Side-chain swaps in a minibinder against a bacterial effector binding domain

The starting design is a helical minibinder of 84 residues that lies across the strands of its target, a bacterial transcription activator effector binding domain-containing protein from Mycoplasmatota.

Target sequence: MAITLVQLEPRTLACVSDRDETLAFQKLETFLSEAGITPEHRYQNEMVMKKNGVRLALYIKYACVPSGMAKTKEIKVIDLPGGPAMSYRVSEAGYVALMDGDGRGALEEFMKENNLWWDLRQMIALAEPKDENGAVVYDILFPVKRK

Starting design: MSEEEELREFLTKAIRKFARIIPGGSEFVEELLEELEEGDPKKVFEDFLYELMEKYFDIQIDPDATDSTKDDILGLMYELMKFI

A model of the two together, with the target as the first chain:
Amino acid sequence: MAITLVQLEPRTLACVSDRDETLAFQKLETFLSEAGITPEHRYQNEMVMKKNGVRLALYIKYACVPSGMAKTKEIKVIDLPGGPAMSYRVSEAGYVALMDGDGRGALEEFMKENNLWWDLRQMIALAEPKDENGAVVYDILFPVKRK
Amino acid sequence: MSEEEELREFLTKAIRKFARIIPGGSEFVEELLEELEEGDPKKVFEDFLYELMEKYFDIQIDPDATDSTKDDILGLMYELMKFI
Repeated sequence: MAITLVQLEPRTLACVSDRDETLAFQKLETFLSEAGITPEHRYQNEMVMKKNGVRLALYIKYACVPSGMAKTKEIKVIDLPGGPAMSYRVSEAGYVALMDGDGRGALEEFMKENNLWWDLRQMIALAEPKDENGAVVYDILFPVKRK
Repeated sequence: MSEEEELREFLTKAIRKFARIIPGGSEFVEELLEELEEGDPKKVFEDFLYELMEKYFDIQIDPDATDSTKDDILGLMYELMKFI
């Protein structure tokens, strides 16, 4: 199935946001290159506001970094405690729908079937882009806790 | 009042409200108000909305941020969306 439960280790993420997705990517990659970091995982998210056919998105890029990394003016550093999460594999269209606030039915059904609630301490969805036979898909992590 | 004048008046009020919500916001107020006087109010509108989105993200990841501040920023963002 497209949704599975996983156990996440605690981790530190460098992150950056920009209205220009290419600039967000470039800023993070420059930081990683200058710090000599090859991250195990890269993630993304979007903060989307839609009304009357207008879509505005703030793009957020993340990378795993060593614990204790110092932030910069542009790069923020956050610590996530880990724990159980849903991993939801979606197409690119599915990713866009979720970022737009749609398409959560499968997640909610899975949560009901497994007695899960959202982990409100970690209200950050982390989408990892993957290559699947030449097409981009996303594994999106949604932190949860048991009822 | 023209649509442009209405937008300028609204933005002036919203930007000053932002200064009261966010610690250190008065510095941003002066910069945005100067841009509003000299520039295109539609550009200032978009820039201000993105600043609010950036601040909302910063507060979401800040373990010390209060729910009241998060709600105030979100409310202001939705007020701006009335002009879209």

The binder's third helix supplies most of the interface, covering a hydrophobic surface that includes target M47, L56, L58 and I60 and forming salt bridges with target R19 and K76. Its fourth helix and tail rest against the target from M49 to V54. All structures and binding effects here come from computation, not experiment. Each trial makes swaps in the working design, the best binder so far.

Trial 1 is F57L+D58N+I61V, in the third helix. F57 sits against target C15, I60 and Y62, D58 pairs with target K76, and I61 touches target K76 and I78. Against the target, the swaps make for a worse predicted binder. L57 reaches only target I60, N58 loses the salt bridge, and V61 touches target I78 and I124. Binder E54 takes over the bridge, but that apparently cannot offset the reduced packing.

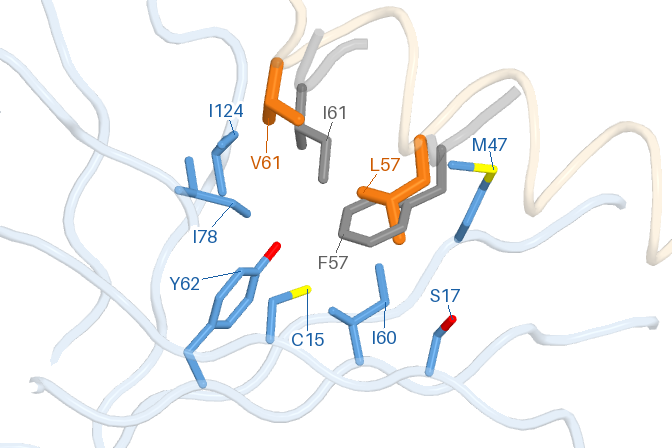
F57L and I61V near target C15, I60, Y62 and I78, with old side chains gray, new ones orange and target residues blue. These views use one predicted model apiece and draw its polar contacts as dashes; the description keeps to bonds found in a majority of the models.

Trial 2 is E46R+E54L, in the same helix. E46 grazes target R19 and L56, while E54 hydrogen-bonds to target S17 and leans on target L58. The modelled hold on the target is looser. R46 finds no lasting partner, and L54 keeps the packing but cannot make the hydrogen bond. That loss may contribute, as may the thinner contacts of binder Y50 and F57.

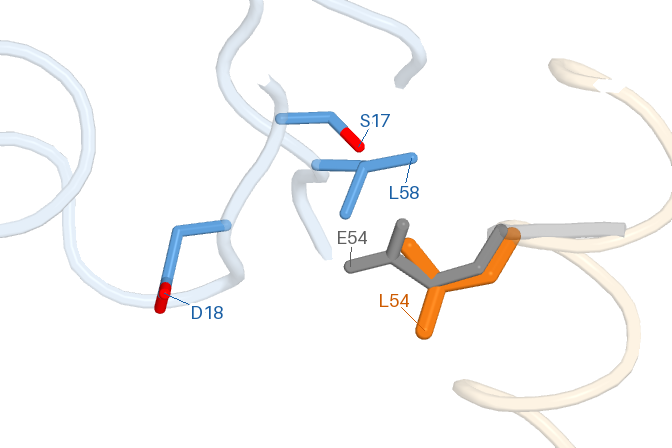
E54L beside target S17, D18 and L58.

Trial 3 is M53A+Y56S+I61Q. M53 nestles among target M47, M49, A57 and L58, Y56 covers target M47, and I61 meets target K76 and I78. For predicted binding, the combination is strongly detrimental. No reliable bound arrangement emerges. Small or polar side chains probably strip too much hydrophobic surface from the third helix.

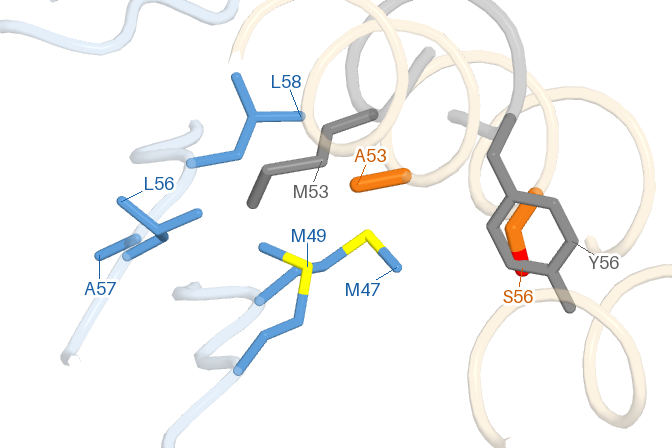
M53A and Y56S near target M47, M49 and L58.

Trial 4 is D47W+Y50Q. D47 forms the salt bridge to target R19, and Y50 lies against target R19, L56, A57 and L58, hydrogen-bonding to the A57 backbone. Judged against the working design, the pair confers greatly diminished predicted binding. The binder's placement becomes uncertain, plausibly because tryptophan cannot replace a charge, nor glutamine a broad ring.

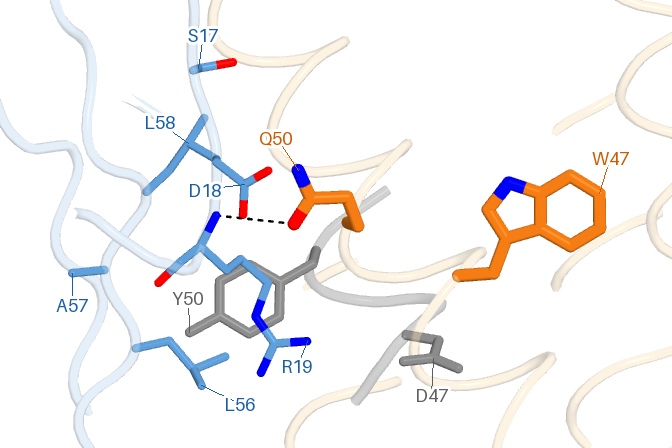
D47W and Y50Q near target R19, L56, A57 and L58.

Trial 5 is M53Y+F57R+K82I. M53 and F57 cover the hydrophobic stretch around target M47, L58 and I60, while K82, in the fourth helix, brushes target K51. These swaps make for a far worse computed binder. There is no trustworthy pose to inspect, but a rigid ring at 53 and a charge at 57 may both fit that surface poorly.

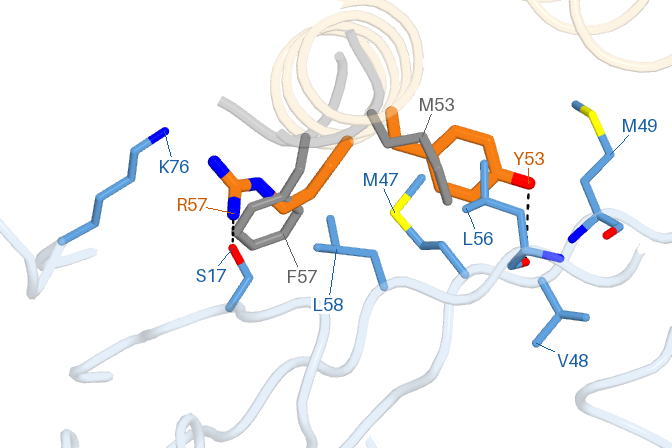
M53Y and F57R near target M47, M49, L58 and K76.

Trial 6 is Y56W+D58K+M81K. Y56 touches target M47 and D58 pairs with target K76. M81, in the fourth helix, lies along target M49, K50 and K51, with a backbone hydrogen bond to K51. The predicted hold is much looser. W56 adds target I124, but K58 disengages and K81 keeps only target M49, which binder M77 and Y78 no longer reach. Both new lysines sit where target lysines were partners, so repulsion is a likely factor.

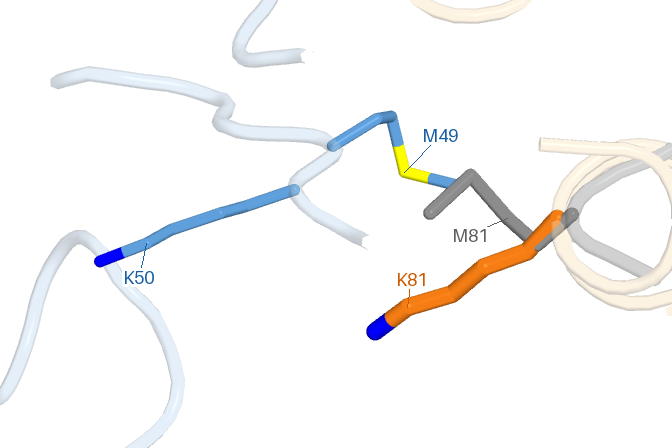
M81K near target M49 and K50, with the old binder laid onto the new pose.

Trial 7 is M53L+D58N+I61F. M53 spans target M47, M49, A57 and L58, and D58 and I61 both meet target K76. For modelled binding, the set is highly detrimental. L53 retains only target M49 and L58, N58 gives up the salt bridge, and F61 touches target I78 and I124. Binder E54 also loses its contacts. Branched leucine may fit less well than flexible methionine, though the lost charge could matter as much.

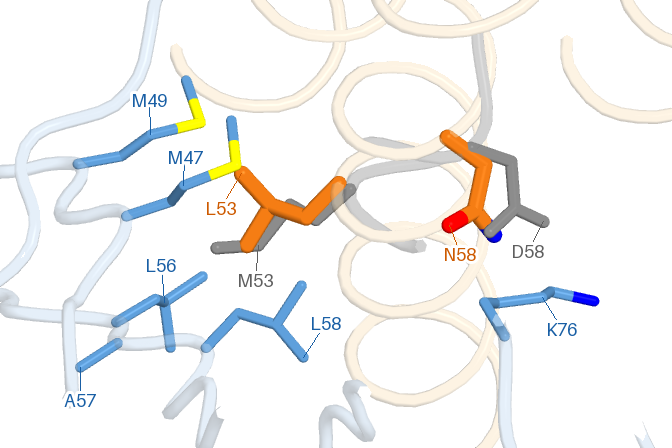
M53L and D58N near target M47, M49, L58 and K76.

Trial 8 is F45L+L74Y, in the third and fourth helices, where neither residue steadily touches the target. Compared with the working design, the pair confers improved predicted binding and is carried forward. The new side chains make no steady contact either. Binder E46 and M53 now settle against target L56, while Y50 leaves target L58 and Y78 leaves target M49. Altered packing between the helices may be responsible, but the contacts do not clearly explain the gain.

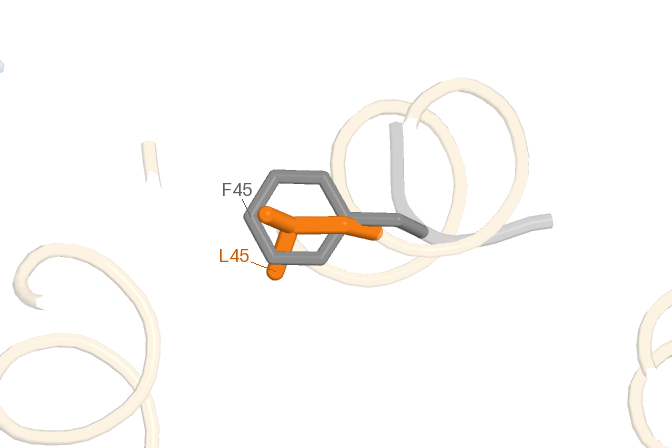
F45L, with no target residue close enough to be drawn.

Trial 9 is D47P+E54L+M81Q. D47 pairs with target R19, E54 bonds to target S17, and M81 follows target M49 to K51. The result is a far worse predicted binder. The salt bridge and hydrogen bond vanish, Q81 holds only target M49, and binder I84 slips off target K51. Beyond these losses, proline may distort the third helix.

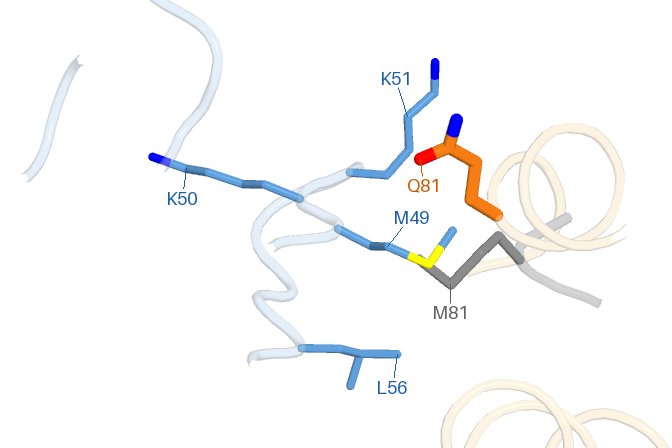
M81Q near target M49, K50, K51 and L56.

Trial 10 is D47F+E54T, replacing the acids that engage target R19 and S17. The computed hold is looser. F47 merely skims target R19, and T54 scarcely reaches target S17 and L58. A neutral ring and a short side chain seem poor substitutes for these polar links.

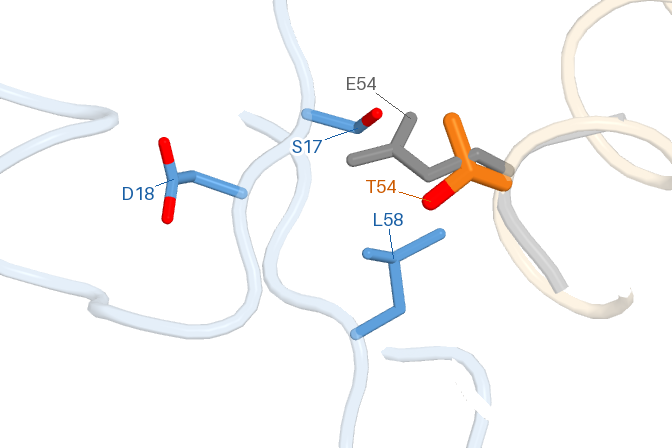
E54T beside target S17, D18 and L58.

Trial 11 is E46D+E54D, which shortens both acids. E46 rests on target L56, and E54 engages target S17 and L58. For predicted binding, the pair is detrimental. D46 leaves target L56. D54 keeps the hydrogen bond and gains a salt bridge to target K76, but loses target L58. This suggests that glutamate's length contributes packing that charge alone cannot replace.

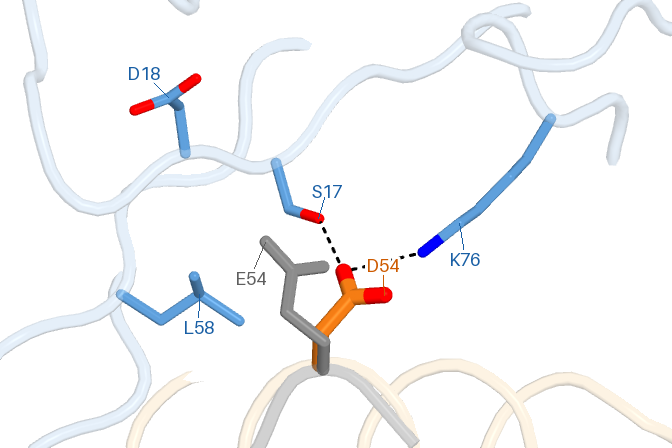
E54D near target S17, L58 and K76.

Trial 12 is F28V+L49V+Y78E, in the second, third and fourth helices respectively. L49 touches target L56, while F28 and Y78 have no stable target partner. Judged against the working design, the swaps confer improved modelled binding, and all are kept. V49 still meets target L56, and E78 grazes target M49. Binder Y74 gains target M49 and M81 gains target L56, although M53 loses target A57. The smaller side chains may let the fourth helix settle closer, but no single swap can be credited.

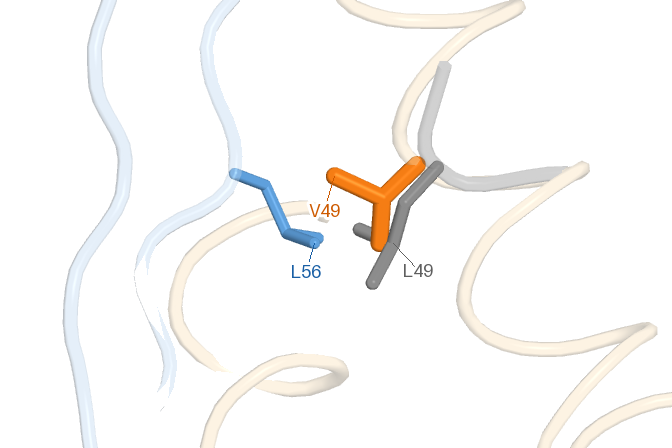
L49V beside target L56.

Trial 13 is E46I+E54M+Y56R. E46 touches target L56, E54 target S17 and L58, and Y56 target M47. The swaps make for a worse predicted binder. I46 and M54 preserve their packing, but the hydrogen bond to target S17 goes, R56 disengages, and binder Y74 leaves target M49. These losses seem to outweigh gains such as a backbone hydrogen bond from binder I84 to target N52.

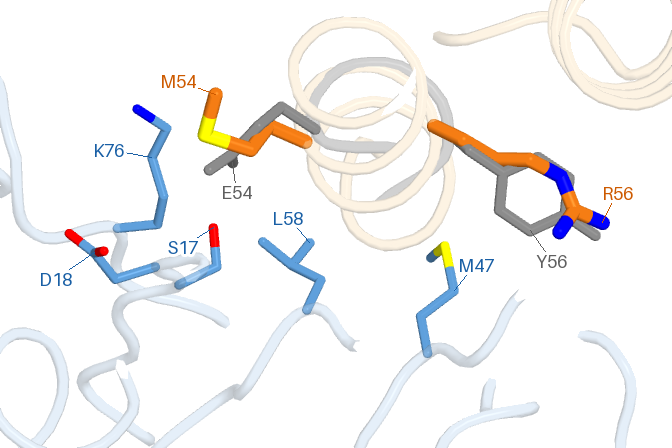
E54M and Y56R near target S17, M47 and L58.

Trial 14 is I61L+M77F+K82T. I61 lies against target K76 and I78, M77 rests on target M49, and K82 brushes target N52. The expected hold is much looser. L61 keeps only target I78, F77 still meets target M49, and T82 skims target K51. Binder Y74, M81 and I84 all lose contacts, so the stiff ring at 77 may be displacing the fourth helix.

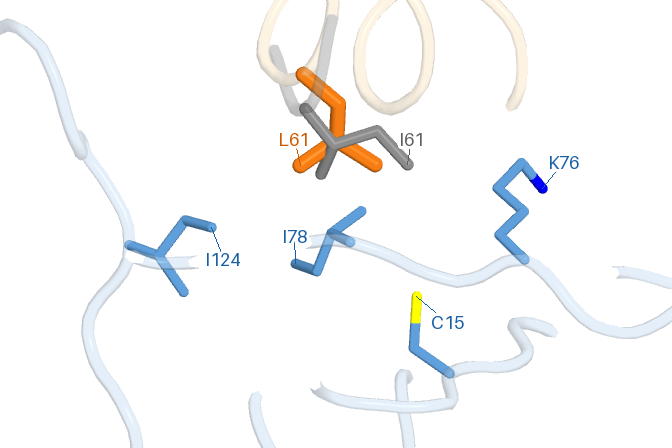
I61L near target C15, K76, I78 and I124.

Trial 15 is E46D+M77F+E78Q. E46 sits on target L56, and M77 on target M49, which E78 lightly touches. For computed binding, the set is strongly detrimental. D46 and F77 keep their partners and Q78 has none, while binder Y74 loses target M49 and M81 loses target K50 and L56. The resemblance to the previous trial casts suspicion on M77F, although neither isolates it.

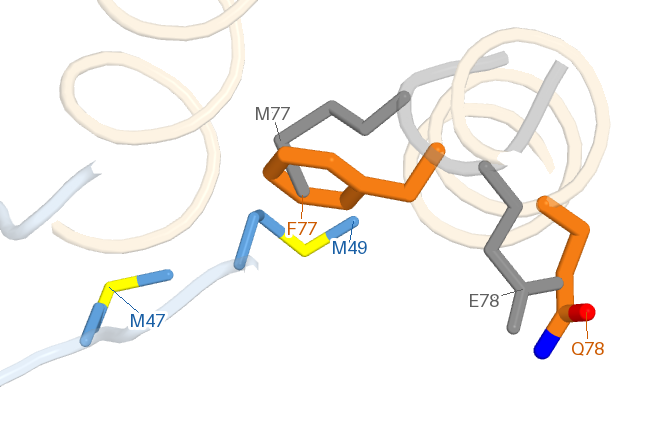
M77F and E78Q near target M47 and M49.

Trial 16 is A19G+Q60I. A19, in the first helix, has no steady target contact, while Q60, in the third, hydrogen-bonds to the backbone of target M123. Relative to the working design, the pair confers essentially no change in predicted binding and is not kept. I60 only grazes target M123, suggesting that the hydrogen bond adds little.

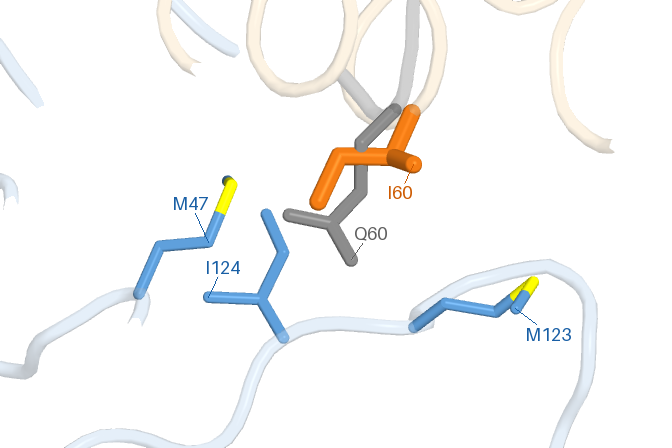
Q60I near target M47, M123 and I124.

Trial 17 is A19G+E30D, in the first and second helices, with neither residue engaging the target. The swaps make for a roughly unchanged predicted binder, and the working design stands. The new residues also stay out of the interface, which probably explains the result.

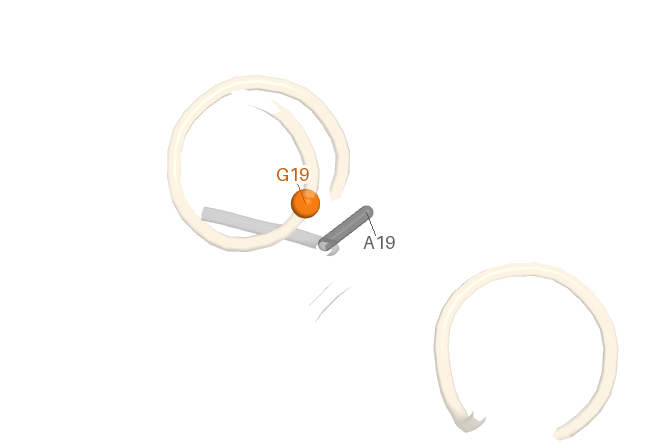
A19G, with no target residue near enough to be drawn.

Trial 18 is D47E+E54D+F57D. D47 pairs with target R19, E54 engages target S17 and L58, and F57 covers target C15, S17, I60 and Y62. The modelled hold is far looser. The binder finds no dependable position. Putting a small acid where a ring covered a largely hydrophobic patch is a likely cause, though the other swaps may contribute.

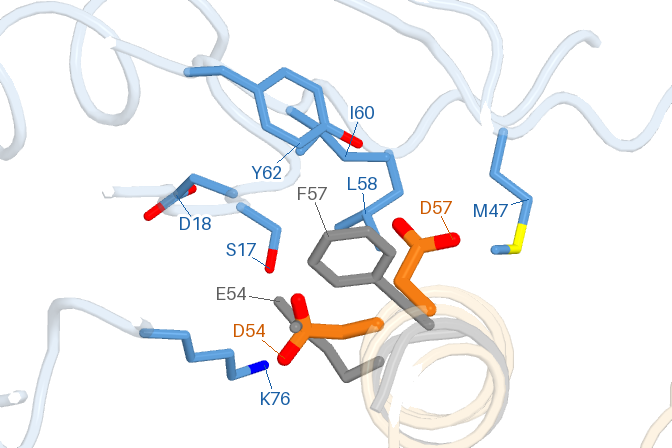
F57D and E54D near target S17, L58, I60 and Y62, with the variant laid onto the earlier design's pose.

The best design overall comes from trial 12. It carries F28V+F45L+L49V+L74Y+Y78E and is predicted to bind far better than the start, with a confidently modelled interface.

Final design: MSEEEELREFLTKAIRKFARIIPGGSEVVEELLEELEEGDPKKVLEDFVYELMEKYFDIQIDPDATDSTKDDIYGLMEELMKFI

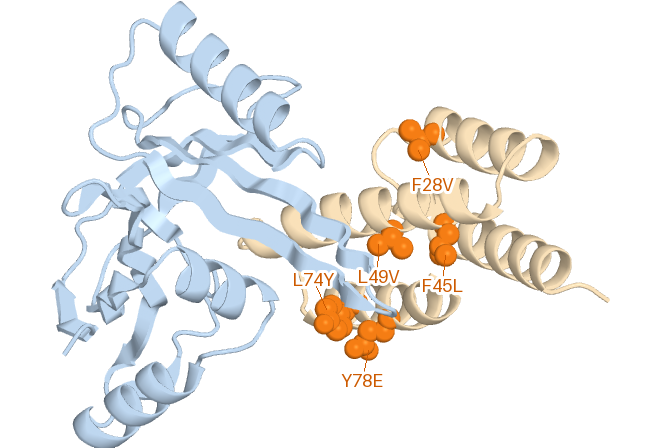
The whole final complex, with the target pale blue, the binder pale orange and side chains that differ from the start as orange spheres.

For this target, the predictions favor a third helix with a broad hydrophobic face: tyrosine at 50 against target L56 and the A57 backbone, flexible methionine at 53, an aromatic ring at 56 over target M47, phenylalanine at 57 over target I60 and Y62, and isoleucine at 61 beside target I78. Around that face they favor acids, with binder D47 and D58 meeting target R19 and K76, and a full-length glutamate at 54 reaching both target S17 and L58. In the fourth helix, they favor methionines at 77 and 81 against target M49.

They disfavor combinations that shrink or charge the hydrophobic face, remove those acids, set lysines opposite target lysines or put phenylalanine at 77. Because the swaps come in groups, each of these preferences is an inference. The predicted gains come from keeping the central side chains and adjusting those behind and beside them, accompanied by added packing around target L56.